Designing a minibinder against an Alphaproteobacteria regulator

The target is a regulator protein from Alphaproteobacteria.

Target sequence: MTTPHQNAGDIALPSDPDRNSSPPAEETRPMEGKQGPLRVLVVEDDFLIAMQSEVALTAAGFEVVGPATTAEEAVALASEAQPTLAVMDIRLASTRDGIDAARQLYQDFAIRCIFATAHDDVHTRGRAEPYAPLGWLPKPYTMASLISVVVEALAQLRRP

Starting binder: PSPAERELRSIFEQFRRVMEGVSEAMVEVSFASMFEQTRGPGLDEAAERVRRRVAASGDERKAARLRRIPEGYLALAERVRELRRRLQ

Computed backbone of the complex, before any changes:
């Protein structure tokens, strides 16, 4: 295993998209008319991955809800905290998977998800499509790609 | 292999065991993420937030789930920090 050599410039911290960053096409406006950090629910049954995600999201300026490890916990936290969006691992250590949880988040709270999955194929995408996915995060993913997909998802939510 | 290479390999093998059930490709990416995240205080801050959530929980099942991984991960992170200090 090799650690990537750190030679990132202004783009090493995706939490600052307005600070001398090359323009991605997305326009994220976390500071326009919003109060406090945007809240991201993390649903991931591997606590180590979830903790790494929390570190990255917090460094990017988001508040993390959870992490939740089951579909039931995700729904309870969403009801309680009203996150802006969720990062949803499709495989969960419960009888309900992440698409089942996403259905309930969408139907009950109008919360949409980014799906993390090793099985990013036509059947998986078809199962999720009715619940308006915000994006897809194929495994393996880096924390940089996680942040990029979250930023794009937030830009998507601002478009009518 | 150098002593640093042996220690790194040992850290990785322990990390892999903590991540049982996760694909090898994802384990490797997460291991690299741990190296980057040990460069700042973010891991310790995240662990403290988890400890506060456990302490505030009235649900022992939830508390038990929140407790298990931060301790193991922080121990590995400290081994990485020590290795980095030795190589400076």
């Amino acid at each position: 295993m090799t650690t990537p050599h750190q030679n990132a410039g202004d783009i090493a911290l995706p939490s600052d998209p307005d600070r001398n960053s090359s323009p991605p096409a997305e326009e994220t406006r976390p500071m326009e008319g919003k109060q406090g950090p945007l809240r991201v629910l993390v649903v991931e049954d591997d606590f180590l991955i979830a903790m790494q995600s929390e570190v990255a999201l917090t460094a990017a300026g988001f508040e993390v809800v959870g992490p939740a490890t089951t579909a039931e916990e995700a729904v309870a936290l969403a009801s309680e905290a009203q996150p802006t969006l969720a990062v949803m691992d499709i495989r969960l250590a419960s009888t309900r998977d992440g698409i089942d949880a996403a259905r309930q988040l969408y139907q009950d709270f109008a919360i949409r998800c980014i799906f993390a999955t090793a099985h990013d194929d036509v059947h998986t995408r078809g199962r999720a499509e009715p619940y308006a996915p915000l994006g897809w995060l194929p495994k393996p993913y880096t924390m940089a790609s996680l942040i990029s997909v979250v930023v794009e998802a937030l830009a998507q939510l601002r478009r009518p | 292999p150098s002593p640093a290479e042996r220690e790194l390999r040992s850290i990785f093998e322990q990390f892999r065991r903590v991540m049982e059930g996760v694909s090898e490709a994802m384990v490797e990416v997460s291991f690299a993420s741990m190296f980057e995240q040990t460069r700042g205080p973010g891991l310790d801050e995240a662990a403290e937030r988890v400890r506060r959530r456990v302490a505030a929980s009235g649900d022992e099942r939830k508390a038990a789930r929140l407790r298990r991984i931060p301790e193991g991960y922080l121990a590995l992170a400290e081994r990485v920090r020590e290795l980095r200090r030795r190589l400076q």

All structures and binding effects described here are computed predictions, not measurements.

1. The first variant is V54I+I69K. In the starting binder, Val54 on helix 3 makes no lasting contact with the target, while Ile69 on helix 4 rests against target Phe47. Predicted affinity is much lower, and the starting binder remains the working design. No reliable binding mode emerges, so the contacts cannot tell us whether the extra bulk at 54, the charge at 69 or their combination is responsible.

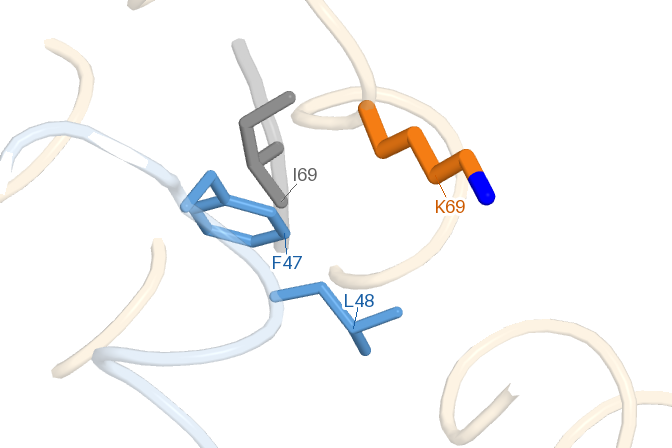
I69K beside target Phe47 and Leu48, with the old side chain in gray, the new one in orange and target residues in blue. Only one of the repeated predictions is pictured each time, with dashes for its possible hydrogen bonds; some don't hold up in repeat predictions, and the text doesn't count them.

2. M26E+Y73F changes binder Met26, which lies on helix 2 against target Ile49, Pro140 and Tyr141, and binder Tyr73, which reaches from helix 4 to target Leu48, Met51 and Gln52, hydrogen bonding to the last. The variant ranks far worse and cannot be placed with confidence. A carboxylate probably suits the nonpolar patch poorly, and phenylalanine lacks the bonding hydroxyl; either could matter.

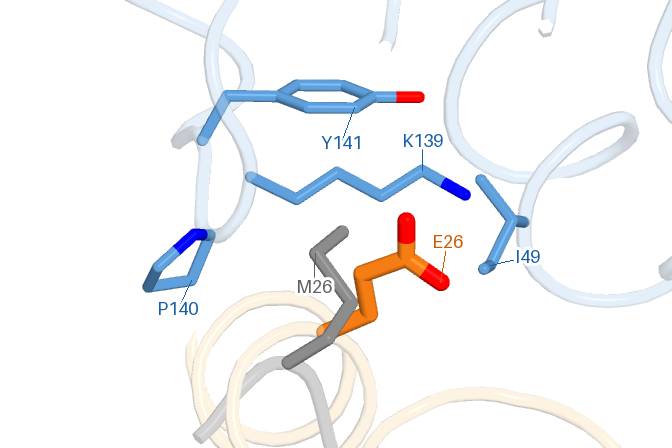
M26E, superimposed on the working design's pose, with target Ile49, Pro140 and Tyr141.

3. In F35V+I69K, binder Phe35 on helix 2 has no regular target partner, and Ile69 again starts against target Phe47. Predicted affinity increases, and this becomes the working design. Val35 stays out of contact, while Lys69 forms a salt bridge with target Asp46, a plausible source of the gain. Binder Val50 also picks up target Met51, and binder Phe15 loses target Leu48. Lysine can evidently be accommodated at 69, which casts suspicion on V54I in the first variant, unless F35V compensates here.

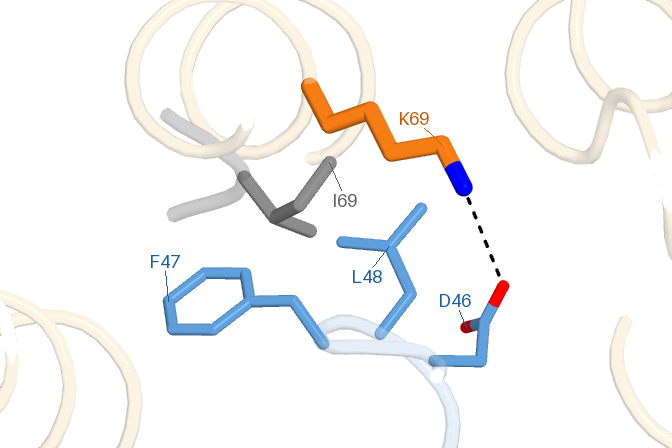
I69K with target Asp46, Phe47 and Leu48.

4. V18Y+S33V alters two marginal contacts: binder Val18 on helix 1 grazes target Leu48, and Ser33 on helix 2 brushes target Gln52 and Met143. The modelled interface deteriorates sharply. Tyr18 just reaches target Phe47 and Val33 presses on target Gln52, but the binder shifts, separating its Met19, Met26 and Val29 from target Ile49, Tyr141 and Thr142, respectively. The added bulk may lever existing contacts apart.

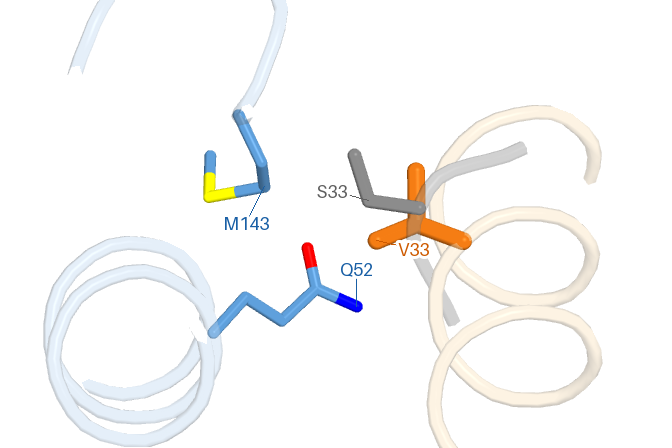
S33V near target Gln52 and Met143.

5. Next comes R49Y+Y73F. Binder Arg49 on helix 3 forms a salt bridge with target Glu54, and Tyr73 combines its packing with a hydrogen bond to target Gln52. Predicted affinity decreases greatly. Tyr49 finds no consistent partner, while Phe73 keeps target Leu48 and Met51 but loses Gln52. Aromatic packing seems insufficient to replace these polar links, although their separate costs are unknown.

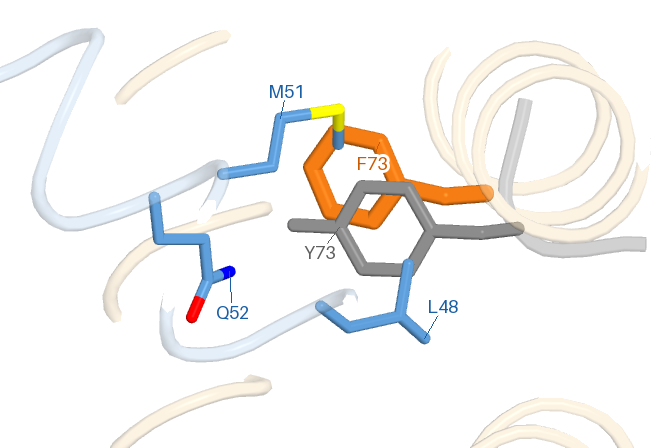
Y73F with target Leu48, Met51 and Gln52.

6. A47I+V50A redistributes bulk along helix 3, where binder Ala47 contacts target Met51 and Val50 contacts target Phe47, Met51 and Pro67. The variant ranks better, and both replacements are carried forward. Ile47 retains target Met51, Ala50 retains target Phe47 and Met51, and binder Lys69 now leans on Phe47 too. The smaller residue at 50 may let the helices settle more comfortably around this hydrophobic pair.

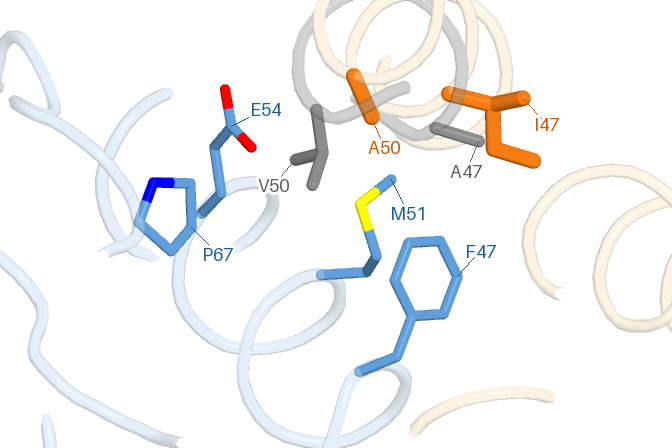
A47I+V50A with target Phe47, Met51 and Pro67.

7. R53H+K69Y replaces binder Arg53, another helix 3 partner in a salt bridge with target Glu54, and Lys69, which lies against target Phe47. Predicted affinity is far lower. His53 has no persistent contact, Tyr69 meets target Leu48, and the binder moves, bringing its Ala46 onto target Val55 and its Arg49 into a hydrogen bond with target Thr58. These additions apparently cannot offset the lost charge pair and altered seating.

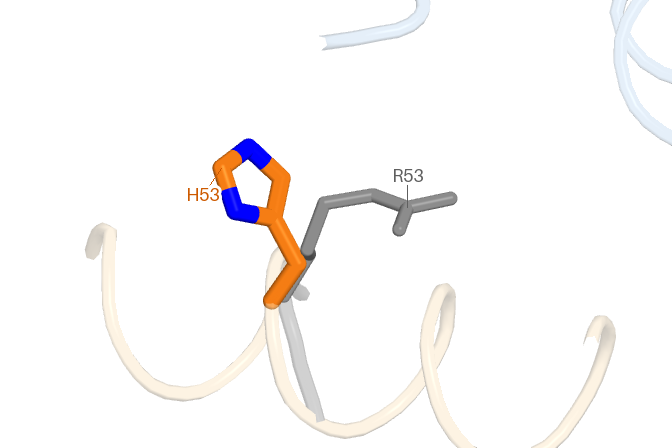
R53H, with the previous binder superimposed on the new pose and no target residue near enough to show.

8. In V29E+A46G, binder Val29 on helix 2 starts against target Pro140 and Thr142, and Ala46 on helix 3 skims target Met51, Glu54 and Val55. The modelled interface deteriorates severely, leaving no trustworthy arrangement. Glutamate may be costly to desolvate against the target loop, and glycine may loosen helix 3.

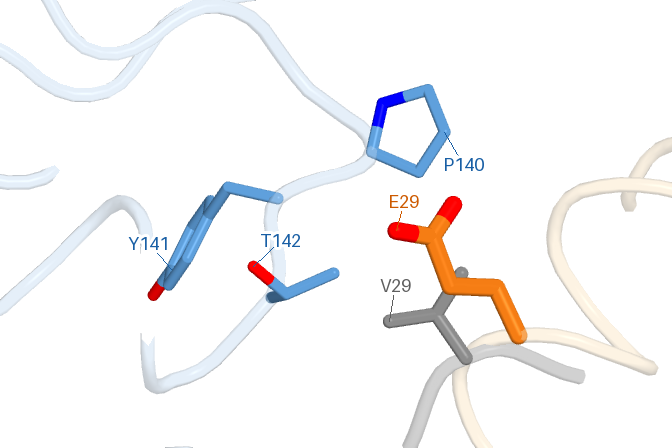
V29E, overlaid on the working design's pose, beside target Pro140, Tyr141 and Thr142.

9. S33E+Q37D puts two acids on helix 2. Binder Ser33 lightly touches target Gln52 and Met143, whereas Gln37 hydrogen bonds to the backbone of target Gln52 and lies against that residue and Val55. This variant ranks much worse. Glu33 gains a hydrogen bond to the backbone of target Met143, but Asp37 holds no steady contact. Aspartate is shorter than glutamine and lacks its amide donor, which probably explains the disengagement.

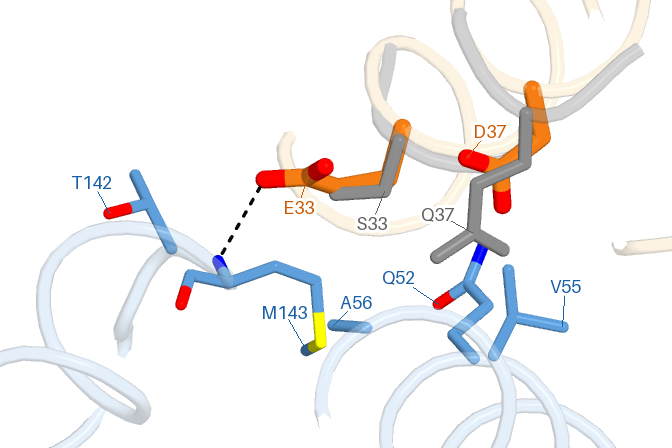
S33E+Q37D with target Gln52, Val55 and Met143.

10. I47A+K62R changes binder Ile47, which sits on target Met51, and Lys62 on helix 4, which forms a salt bridge with target Glu73. Predicted affinity is essentially unchanged, so the working design keeps Ile47 and Lys62. Arg62 preserves the bridge, while Ala47 only grazes target Met51. This hints that V50A mattered more than A47I in variant 6, though K62R could be masking a loss.

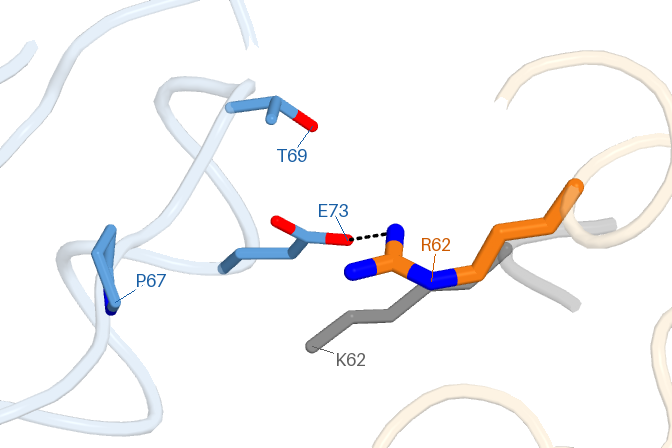
K62R near target Pro67, Thr69 and Glu73.

11. M26E+V29A acts on successive turns of helix 2, where binder Met26 covers target Ile49, Pro140 and Tyr141, and Val29 meets target Pro140 and Thr142. Predicted affinity decreases steeply, and the binder's position becomes uncertain. Both variants containing Glu26 behave this way, consistent with a patch that prefers a nonpolar side chain, although neither tests that replacement alone.

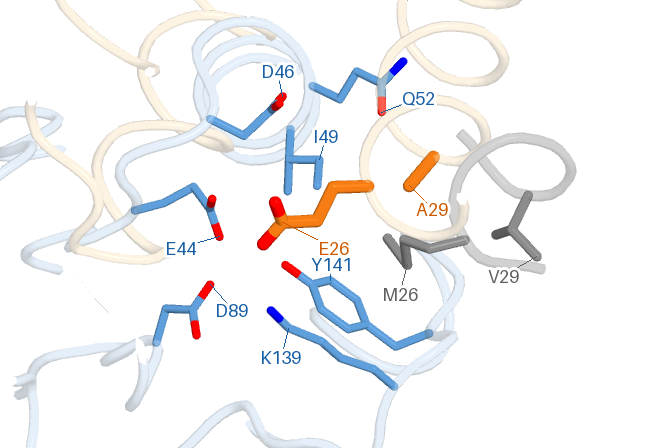
M26E+V29A, placed on the working design's pose, with target residues including Ile49, Lys139 and Tyr141.

12. R53P+K62S involves two salt bridges, from binder Arg53 to target Glu54 and from binder Lys62 to target Glu73. The variant ranks far worse, with no dependable model of the complex. Both positive charges are gone, and proline, lacking a backbone amide hydrogen, may also distort helix 3.

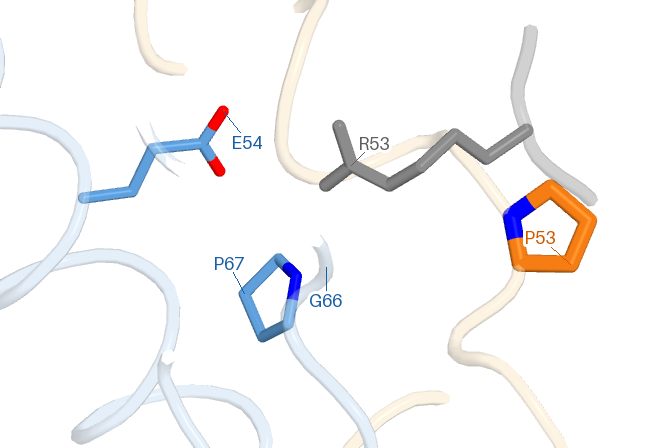
R53P, superimposed on the working design's pose, with target Glu54, Gly66 and Pro67.

13. With L43K+R65K, binder Leu43 on helix 3 begins in slight contact with target Val55, and Arg65 on helix 4 has no stable target contact in the working design. Predicted affinity is much lower, and no convincing pose is found. Such sparse contacts do not explain so large an effect; a disturbance of the binder's own packing is one possibility.

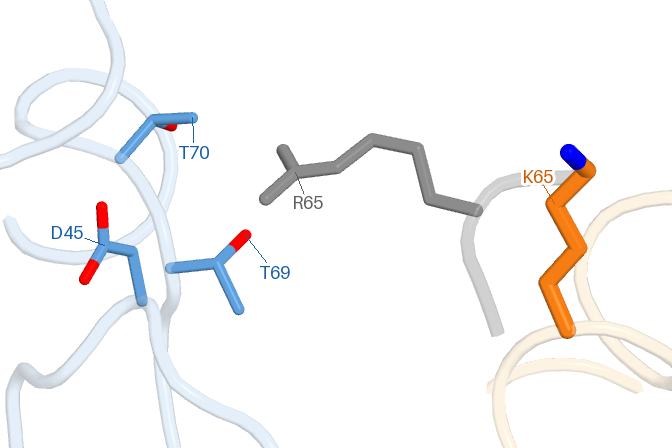
R65K, overlaid on the working design's pose, near target Asp45, Thr69 and Thr70.

14. Q37W+R53L exchanges two polar residues for hydrophobic ones. Binder Gln37 bonds to the backbone of target Gln52 and touches target Val55, while Arg53 pairs with target Glu54. The modelled interface deteriorates greatly, and new contacts cannot be assigned reliably. Leucine cannot maintain a salt bridge, and tryptophan is probably unable to reproduce the glutamine's bonding geometry.

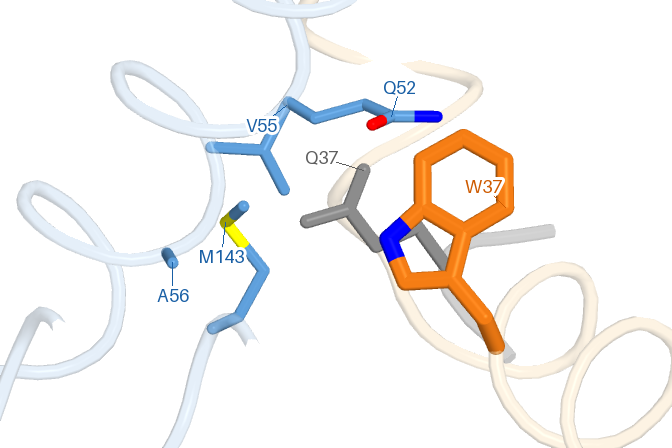
Q37W, placed on the working design's pose, with target Gln52, Val55, Ala56 and Met143.

15. F15L+Q37F pairs another replacement of binder Gln37, the partner of target Gln52 and Val55, with one at Phe15 on helix 1, which contacts target Leu48 in the current working design. It ranks much worse and yields no well-defined complex. Aspartate, tryptophan and phenylalanine at 37 have all accompanied large losses, suggesting that the amide's backbone hydrogen bond matters, though each came with a second replacement.

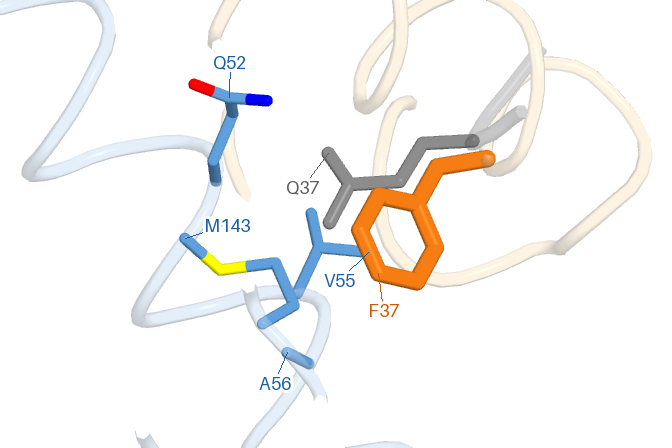
Q37F beside target Gln52, Val55, Ala56 and Met143.

16. In S30W+R49L, the original residues are binder Ser30 on helix 2, which hydrogen bonds to target Gln52 through both backbone and side chain, and Arg49, which pairs with target Glu54. There is a large decrease in predicted affinity, and the binding mode is unresolved. Tryptophan likely crowds the space where serine fits, while leucine removes a complementary charge.

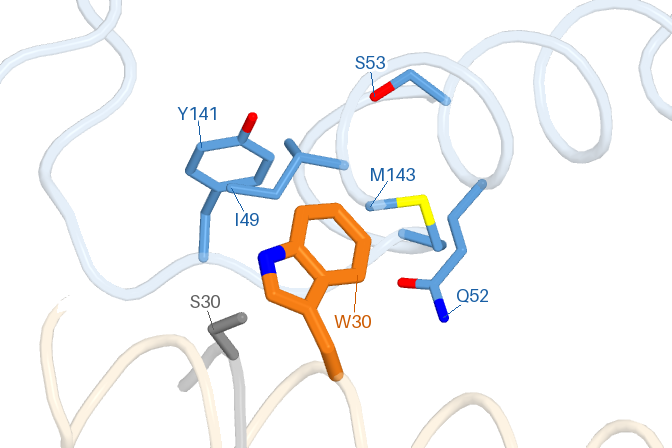
S30W among target Ile49, Gln52, Tyr141 and Met143.

17. A46I+P70L enlarges binder Ala46, which only skims target Met51, Glu54 and Val55, and replaces Pro70 on helix 4, which rests on target Phe47. Predicted affinity is higher, and both replacements enter the working design. Ile46 fits against target Glu54, Val55 and Thr58, and Leu70 spans target Phe47 and Met51. Binder Lys69 moves from target Phe47 to Leu48, and Lys62 loses its bridge to target Glu73. Fuller packing, perhaps helped by a more regular helix without proline, appears to outweigh that loss.

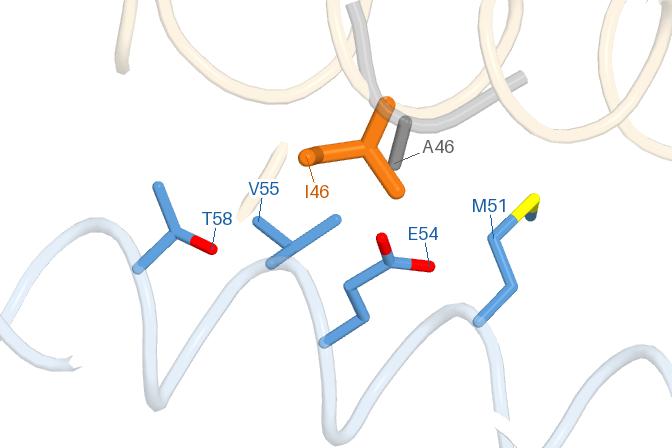
A46I with target Met51, Glu54, Val55 and Thr58.

The best design overall is variant 17, which carries F35V+A46I+A47I+V50A+I69K+P70L. It ranks far better than the starting binder, and its interface is predicted with confidence.

Final binder: PSPAERELRSIFEQFRRVMEGVSEAMVEVSFASMVEQTRGPGLDEIIERARRRVAASGDERKAARLRRKLEGYLALAERVRELRRRLQ

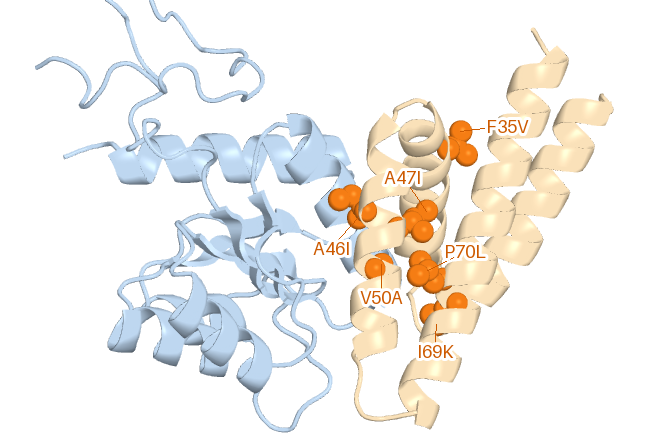
The final complex, with the target in pale blue, the binder in pale orange and side chains that differ from the start as orange spheres.

Against this target, the predictions favor well-fitted nonpolar cover over the helix bearing Phe47, Leu48, Ile49, Met51 and Val55. The binder supplies it through Met19, Ile46, Ile47, Ala50, Val54, Leu66, Leu70 and the ring of Tyr73. Size appears to matter locally: the better variants have larger aliphatic residues at 46 and 70 but a small one at 50, while 47 seems to accept alanine or isoleucine. Lysine suits 69, finishing against target Leu48. Binder Met26 and Val29 extend the nonpolar surface onto the target loop around Pro140.

The predictions also favor keeping specific polar partners: a small serine at 30, a glutamine amide at 37 and a tyrosine hydroxyl at 73 around target Gln52, with arginines at 49 and 53 facing target Glu54. The bridge from binder Lys62 looks dispensable. Because replacements came in pairs, individual preferences remain inferences, but the modelled results argue against acids at 26, 29 or 37, aromatic bulk at 30 or 37, enlarging 18 and 33 together, glycine or proline within helix 3, and giving up either arginine at target Glu54.